Client: The target is a DUF6378 domain-containing protein.

Target sequence: MSQDILEEAAEILNGDRREAYGGVKQSFSNLSRMWTLILGHDVTPSQVCLCMIGLKITREINCHKRDNLVDLAGYSKLLSMLEGDEDIPHVGPATTEDRNT

Starting minibinder: SEDEFAELLDEYLSGPFGEFLYSHFGFASSFADDFLEVLLQVLMVAYRESKENGDPEKAEYDREKMRQFLEYMKKYGYPDAEEFEREVEELLQ

A model of the two together, with the target as the first chain:
Amino acid sequence: MSQDILEEAAEILNGDRREAYGGVKQSFSNLSRMWTLILGHDVTPSQVCLCMIGLKITREINCHKRDNLVDLAGYSKLLSMLEGDEDIPHVGPATTEDRNT
Amino acid sequence: SEDEFAELLDEYLSGPFGEFLYSHFGFASSFADDFLEVLLQVLMVAYRESKENGDPEKAEYDREKMRQFLEYMKKYGYPDAEEFEREVEELLQ
């Protein structure tokens, strides 16, 4: 079925996400260590991810392709994982019975 | 040293690191190519900054890293290595 780019990015990430969750962080840590050695300056895993986002933006400016947007959505999720963002828990119905004063 | 850099790059690009890229990012079949292109572009920016800051030792270091990186891409048959080489040569002239 036709999907929005968010659903497509999520399906791609889910295909490897559970098996590679720790691997994704380790992968970007290895990439950032390699960049640090090559560049001679500290480079963080999030900075590597941001550079990948920048590449997709540059390619989209040159010529629109839906896959650039799918990749941007995917890299955005990966960046969130690298920054340690938490899902906000679903707040169930409030328990109001213990407040009667 | 230049020998240490070549060994690290070879180990990371041709050994377990290359296998890791394809196994963890195979959903984006061009990820390895995208990664190499981004890294080369970052090296080109570093070279421009070293020249603008009047740091000839750093500029020569960045120039040599770009050449080593291009040689690596050609050695392992990465697509578009010749186009990247033209971009670097234009920058270095």

Consultant: All structures and outcomes here are computed predictions, not measurements.

Client: What do the binder mutations F35N and F69L do in the first trial?

Consultant: Predicted binding is stronger, so this becomes the parent, the design that further mutations build on. F35 lies against target L31, M34, W35 and M52; N35 keeps the last two and hydrogen-bonds to W35. That bond may help, though its effect can't be separated from F69L, which is off the interface.

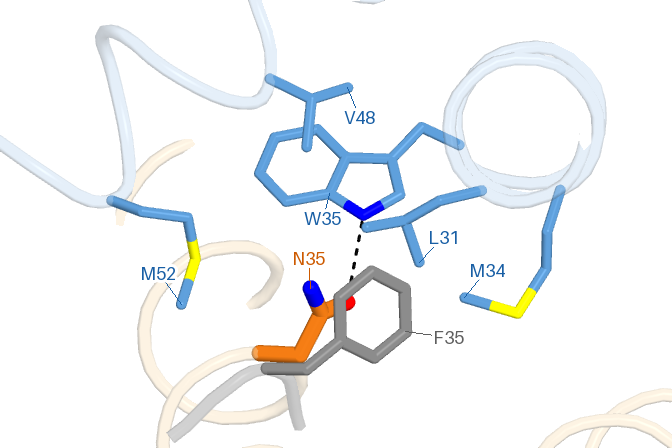
F35N near target L31, M34, W35 and M52, with the old side chain gray, the new one orange and target residues blue. Each close-up shows one of several predicted models, with close polar atoms joined by dashes; the discussion ignores those that don't recur across predictions.

Client: What about E37K with Y61Q?

Consultant: Predicted binding is far weaker, with no reliable placement of the binder. In the parent, E37 forms a salt bridge with target R59, and Y61 hydrogen-bonds to the backbone of target L37 and I38. Lysine probably turns that charge attraction into repulsion.

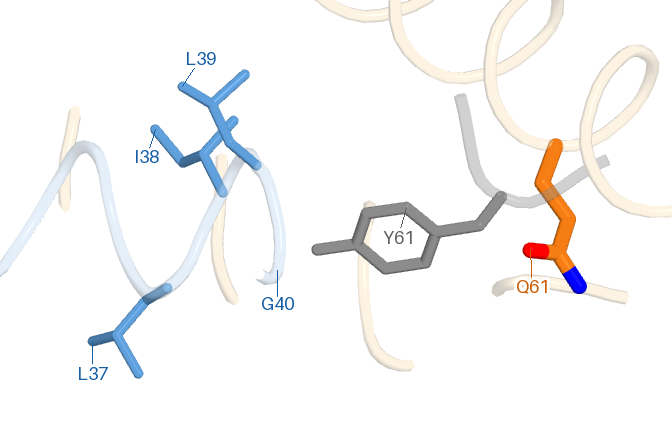
Y61Q beside target L37, I38, L39 and G40.

Client: And F5I with L39W?

Consultant: They weaken predicted binding. I5 only grazes target I38, where F5 rests. Binder W39 keeps the leucine's contacts with target W35, I38 and L39 and adds M34, but binder V38 loses target M52. The bulky ring may disturb nearby packing.

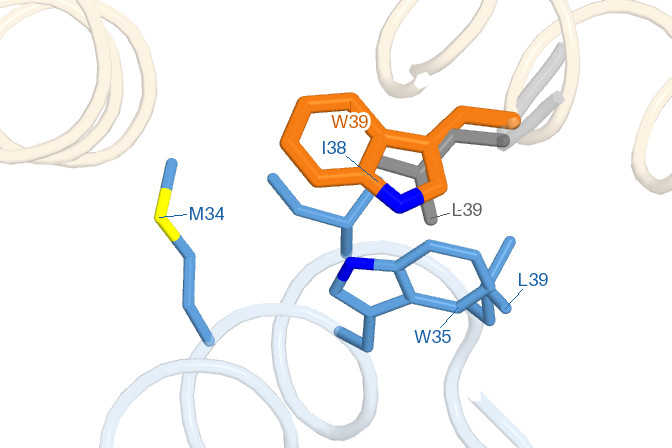
L39W among target M34, W35, I38 and L39.

Client: How do Y12F and F17H fare?

Consultant: Predicted binding is about the same, so the parent stays. Position 12 trades target L31 for N30 while keeping M34, and position 17 leaves target S27 to hydrogen-bond with N30. Gains and losses may cancel.

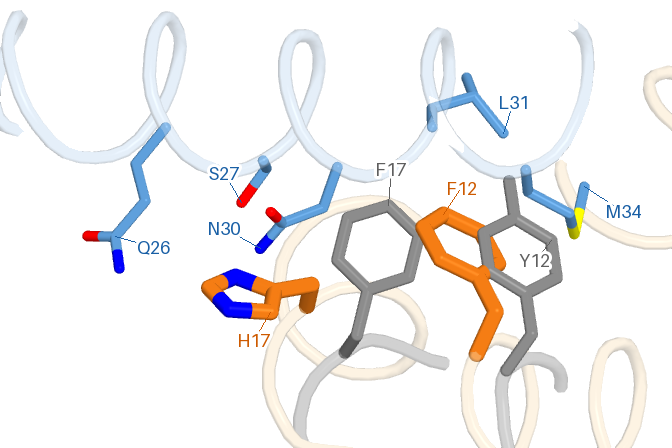
Y12F and F17H near target S27, N30, L31 and M34.

Client: What happens with F31L and D34L?

Consultant: Binding is predicted to be much weaker, and the pose is uncertain. The parent's F31 nestles among target F28, L31, M52 and Y75, while D34 pairs with target K56 and R59. Leucine offers neither the broad ring nor the charge, so either loss could matter.

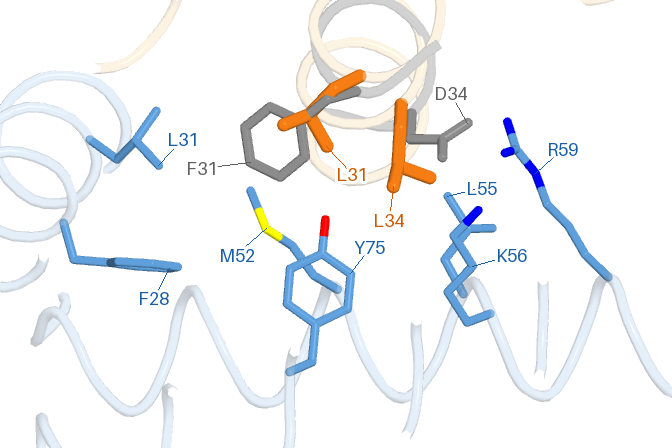
F31L and D34L with target F28, M52, K56, R59 and Y75.

Client: F25L together with L43R?

Consultant: Far weaker predicted binding, without a dependable pose. Binder F25 normally meets target L78, and binder L43 meets target L39. Shrinking one side chain and charging the other plausibly spoils these hydrophobic contacts.

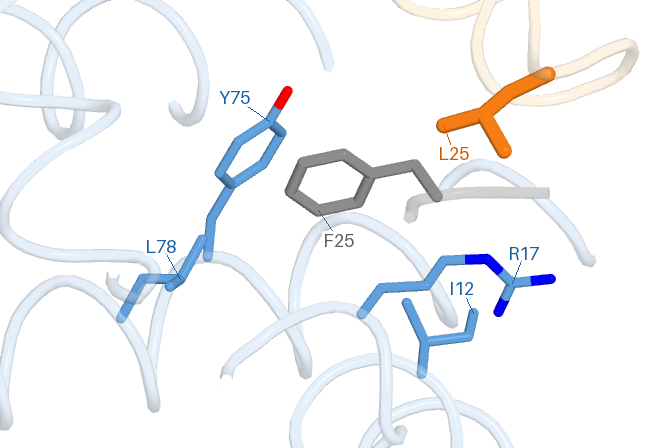
F25L laid onto the parent's pose, near target I12, Y75 and L78.

Client: What do F5L and K65E give?

Consultant: Predicted binding becomes much weaker, and no clear arrangement emerges. In the parent, F5 sits against target I38 and K65 just brushes it. These modest contacts don't explain so large a drop.

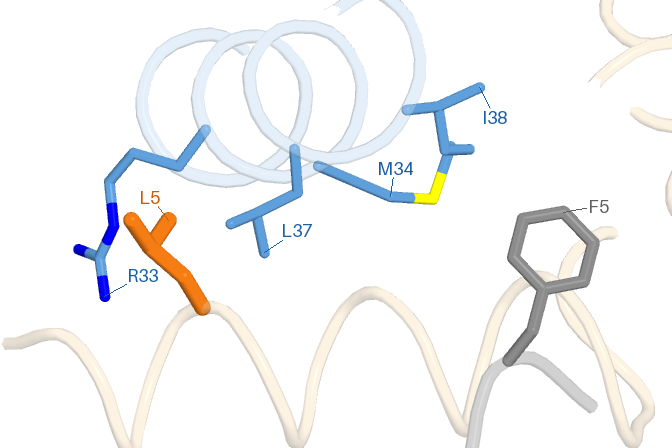
F5L laid onto the parent's pose, near target M34, L37 and I38.

Client: And E37Y with K65W?

Consultant: This pair is predicted to bind more weakly. Y37 only skims target R59, giving up the salt bridge and the contact with target L55. W65 settles against target I38, but binder F5 loses that contact and Y61 loses target L39 and G40. The new packing apparently can't compensate.

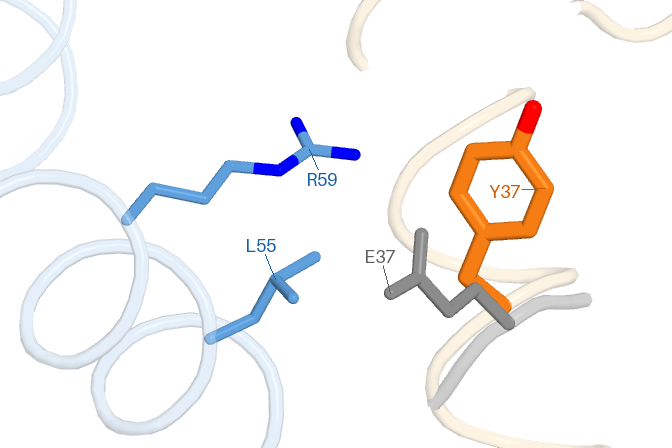
E37Y beside target L55 and R59.

Client: How about F31Y and V38L?

Consultant: They leave predicted binding far weaker, with no trustworthy pose. The parent's V38 fits among target W35, C51, M52 and L55, and F31 also has largely nonpolar neighbours. There may be little room for a longer side chain or an added hydroxyl.

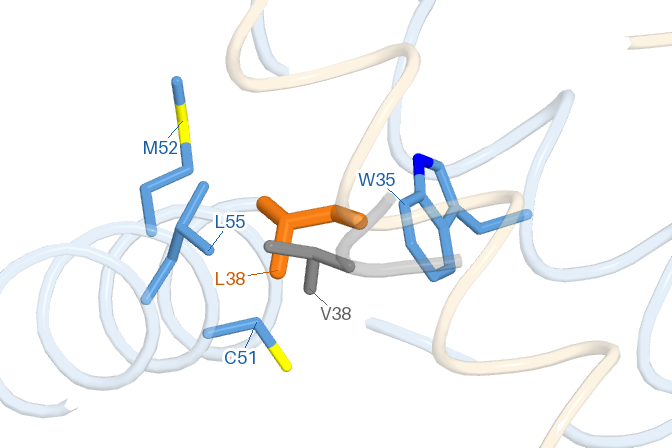
V38L among target W35, C51, M52 and L55.

Client: What comes of E19Q and F20S?

Consultant: Predicted binding is essentially unchanged, and neither is kept. Position 19 has no lasting target contact either way. Serine drops F20's faint contacts with target G23, V24 and S27, which presumably contribute little.

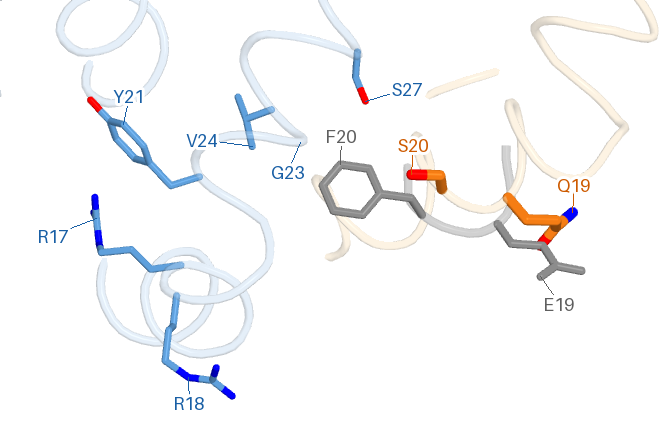
E19Q and F20S near target G23, V24 and S27.

Client: E37N with K65L?

Consultant: Much weaker binding is predicted, and the binder's position is unresolved. Neutral asparagine cannot replace E37's salt bridge to target R59, while K65 has only a glancing contact with target I38 to lose. This again suggests that E37's charge matters, though it is never changed alone.

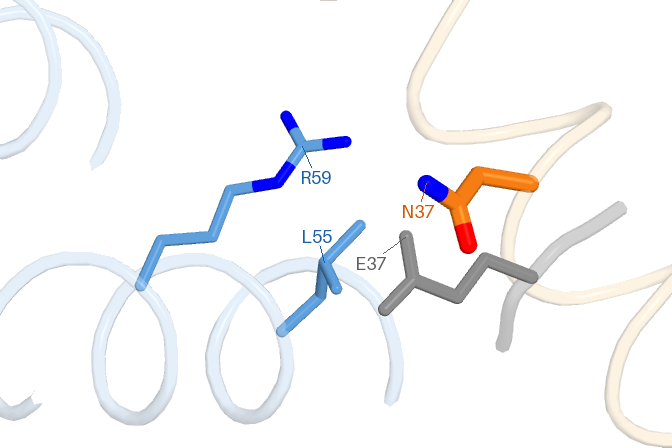
E37N beside target L55 and R59.

Client: What about D62Q and Y78M?

Consultant: Predicted binding strengthens, and both join the parent. Neither position 62, in the binder's fourth helix, nor 78, in a loop, steadily touches the target before or after. The contacts don't explain the gain.

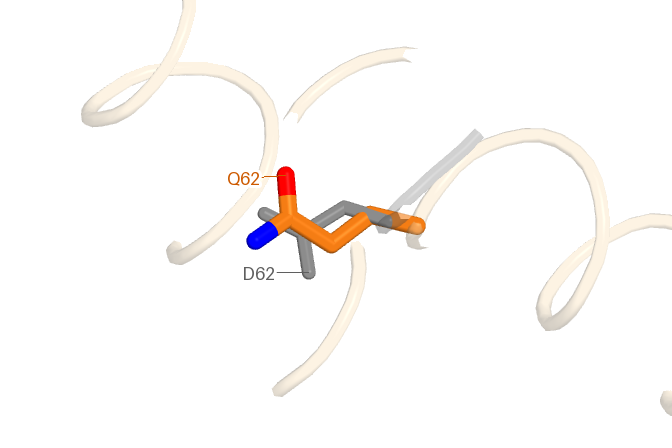
D62Q, with no target residue close enough to draw.

Client: And A28S with Y61F?

Consultant: Stronger predicted binding makes this the new parent. Unlike alanine, S28 reaches from its loop to target D67 and makes a backbone hydrogen bond to target D71. F61 gives up tyrosine's hydrogen bonds to the backbone of target L37 and I38, and lies against I38, L39 and G40. The loop anchor, the nonpolar packing or both could be responsible.

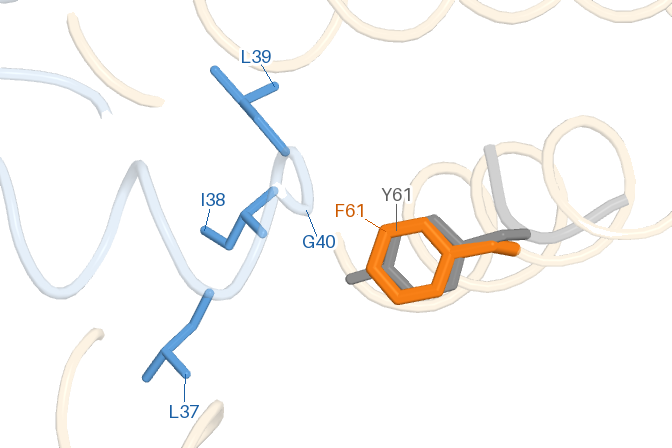
Y61F beside target L37, I38, L39 and G40.

Client: How does Y12F do alongside F31M?

Consultant: Predicted binding is far weaker. F12 swaps target N30 for M34. M31 keeps target Y75 but loses F28 and L31, and binder S28 loses its hydrogen bond. Since Y12F appeared in a neutral pair earlier, losing the ring at 31 is the likelier cause.

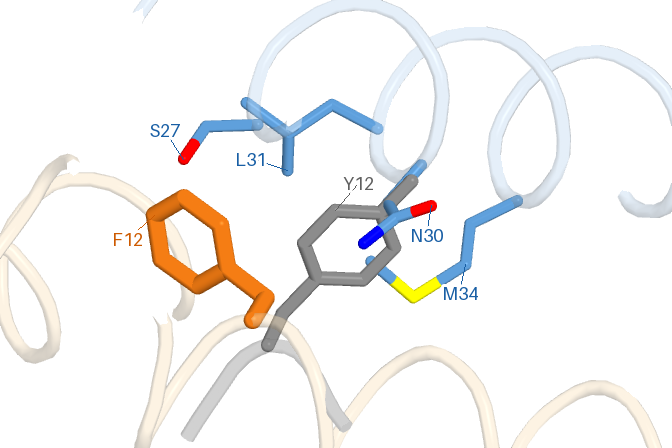
Y12F near target N30, L31 and M34.

Client: And F20S alongside F31A?

Consultant: The prediction is weaker binding. S20 loses a marginal contact with target A20, and A31 merely grazes target M52, leaving F28, L31 and Y75. The pose shifts and binder S28's hydrogen bond goes, suggesting that F31 helps seat the neighbouring loop.

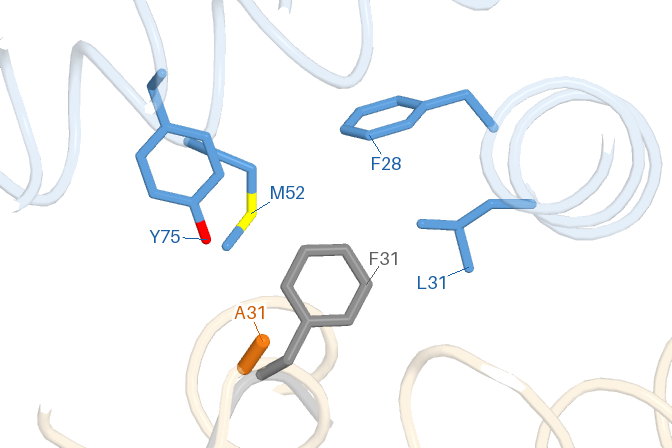
F31A among target F28, L31, M52 and Y75.

Client: What do F27D and F61L do?

Consultant: They make predicted binding much weaker. F27 rests on target D71 and Y75, and F61 on target I38, L39 and G40; neither replacement holds a contact, and the binder shifts. Both rings are gone, and aspartate may also be repelled by target D71.

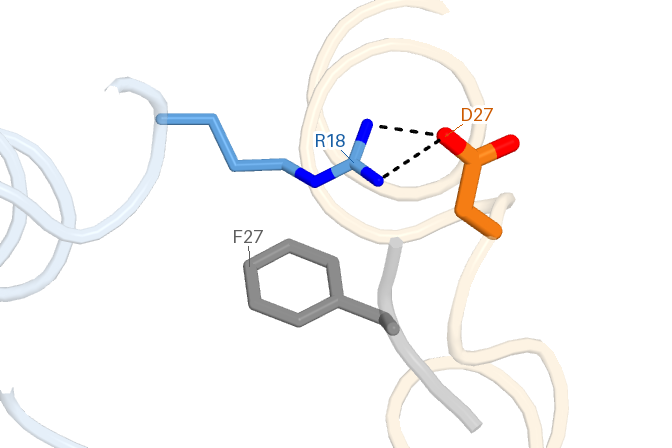
F27D near target R18, with the parent laid onto the new pose.

Client: What about Y12S and A46Q?

Consultant: Predicted binding is stronger, and both carry forward. Where alanine has no steady contact, Q46 hydrogen-bonds to the backbone of target L39. Position 12 moves from target N30 and L31 to M34, which binder L13 and L39 now also touch. The new bond may help, as may closer packing around the small serine.

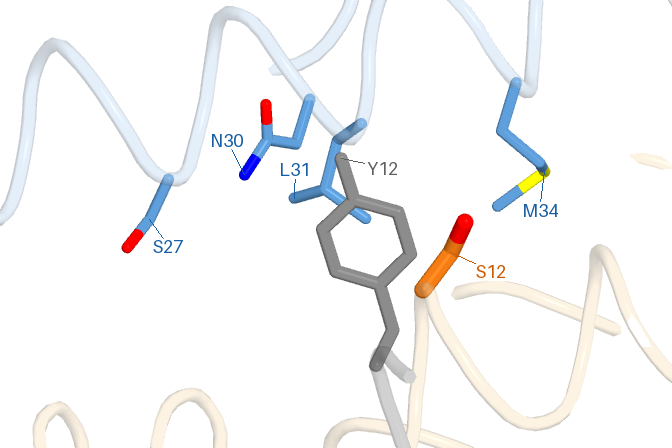
Y12S near target N30, L31 and M34.

Client: And N35T with L39V?

Consultant: Predicted binding comes out weaker. T35 lacks N35's hydrogen bond to target W35, the shorter V39 no longer reaches target M34, and binder Q46 loses its hydrogen bond. Both replacements branch near the backbone, which may also suit this helix poorly.

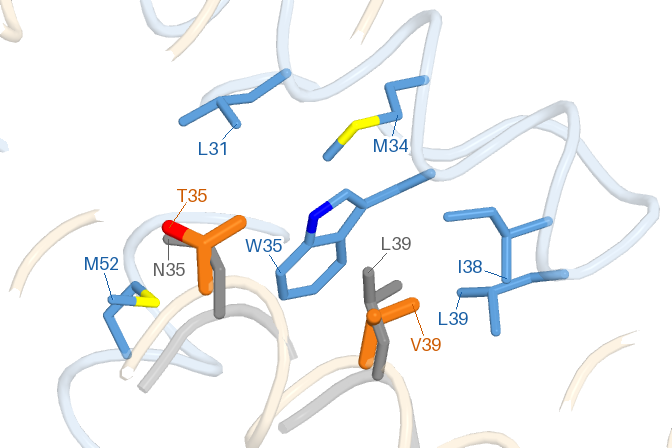
N35T and L39V near target M34, W35, I38 and M52.

Client: Which design is best overall?

Consultant: The one carrying Y12S, A28S, F35N, A46Q, Y61F, D62Q, F69L and Y78M, with far stronger predicted binding than the start.

Its sequence: SEDEFAELLDESLSGPFGEFLYSHFGFSSSFADDNLEVLLQVLMVQYRESKENGDPEKAEFQREKMRQLLEYMKKYGMPDAEEFEREVEELLQ

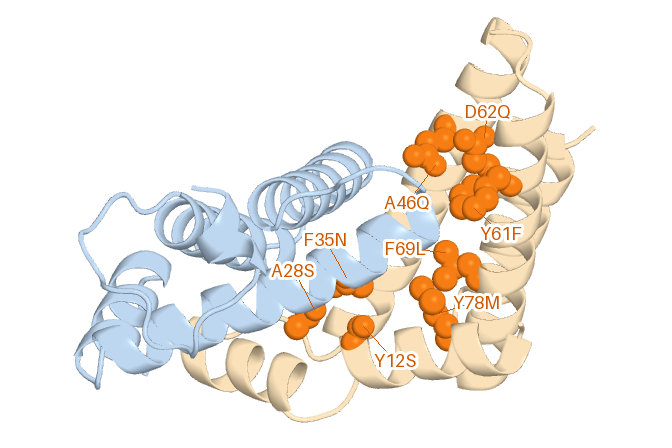
The final complex, with the target pale blue, the binder pale orange and side chains that differ from the start as orange spheres.

Client: What does this target want from a binder?

Consultant: The predictions favor a hydrophobic core flanked by acidic side chains, although paired mutations leave individual roles inferred. On the binder's third helix, that means phenylalanine at 31 against target L31 and M52, compact valine at 38 against target W35, C51 and L55, and leucine at 39 reaching target M34 and I38. Binder D34 and E37 supply negative charge for target K56 and R59.

Around these, favored designs keep phenylalanines at 5, 25 and 27, covering target I38, L78 and Y75, and an aromatic ring at 61. They also place polar residues where hydrogen-bond partners wait: N35 at target W35, S28 at target D71 and Q46 at the backbone of target L39.

The predictions argue against removing the acids, replacing F31, enlarging 38, resizing 39, or putting charge at the hydrophobic positions 27 and 43.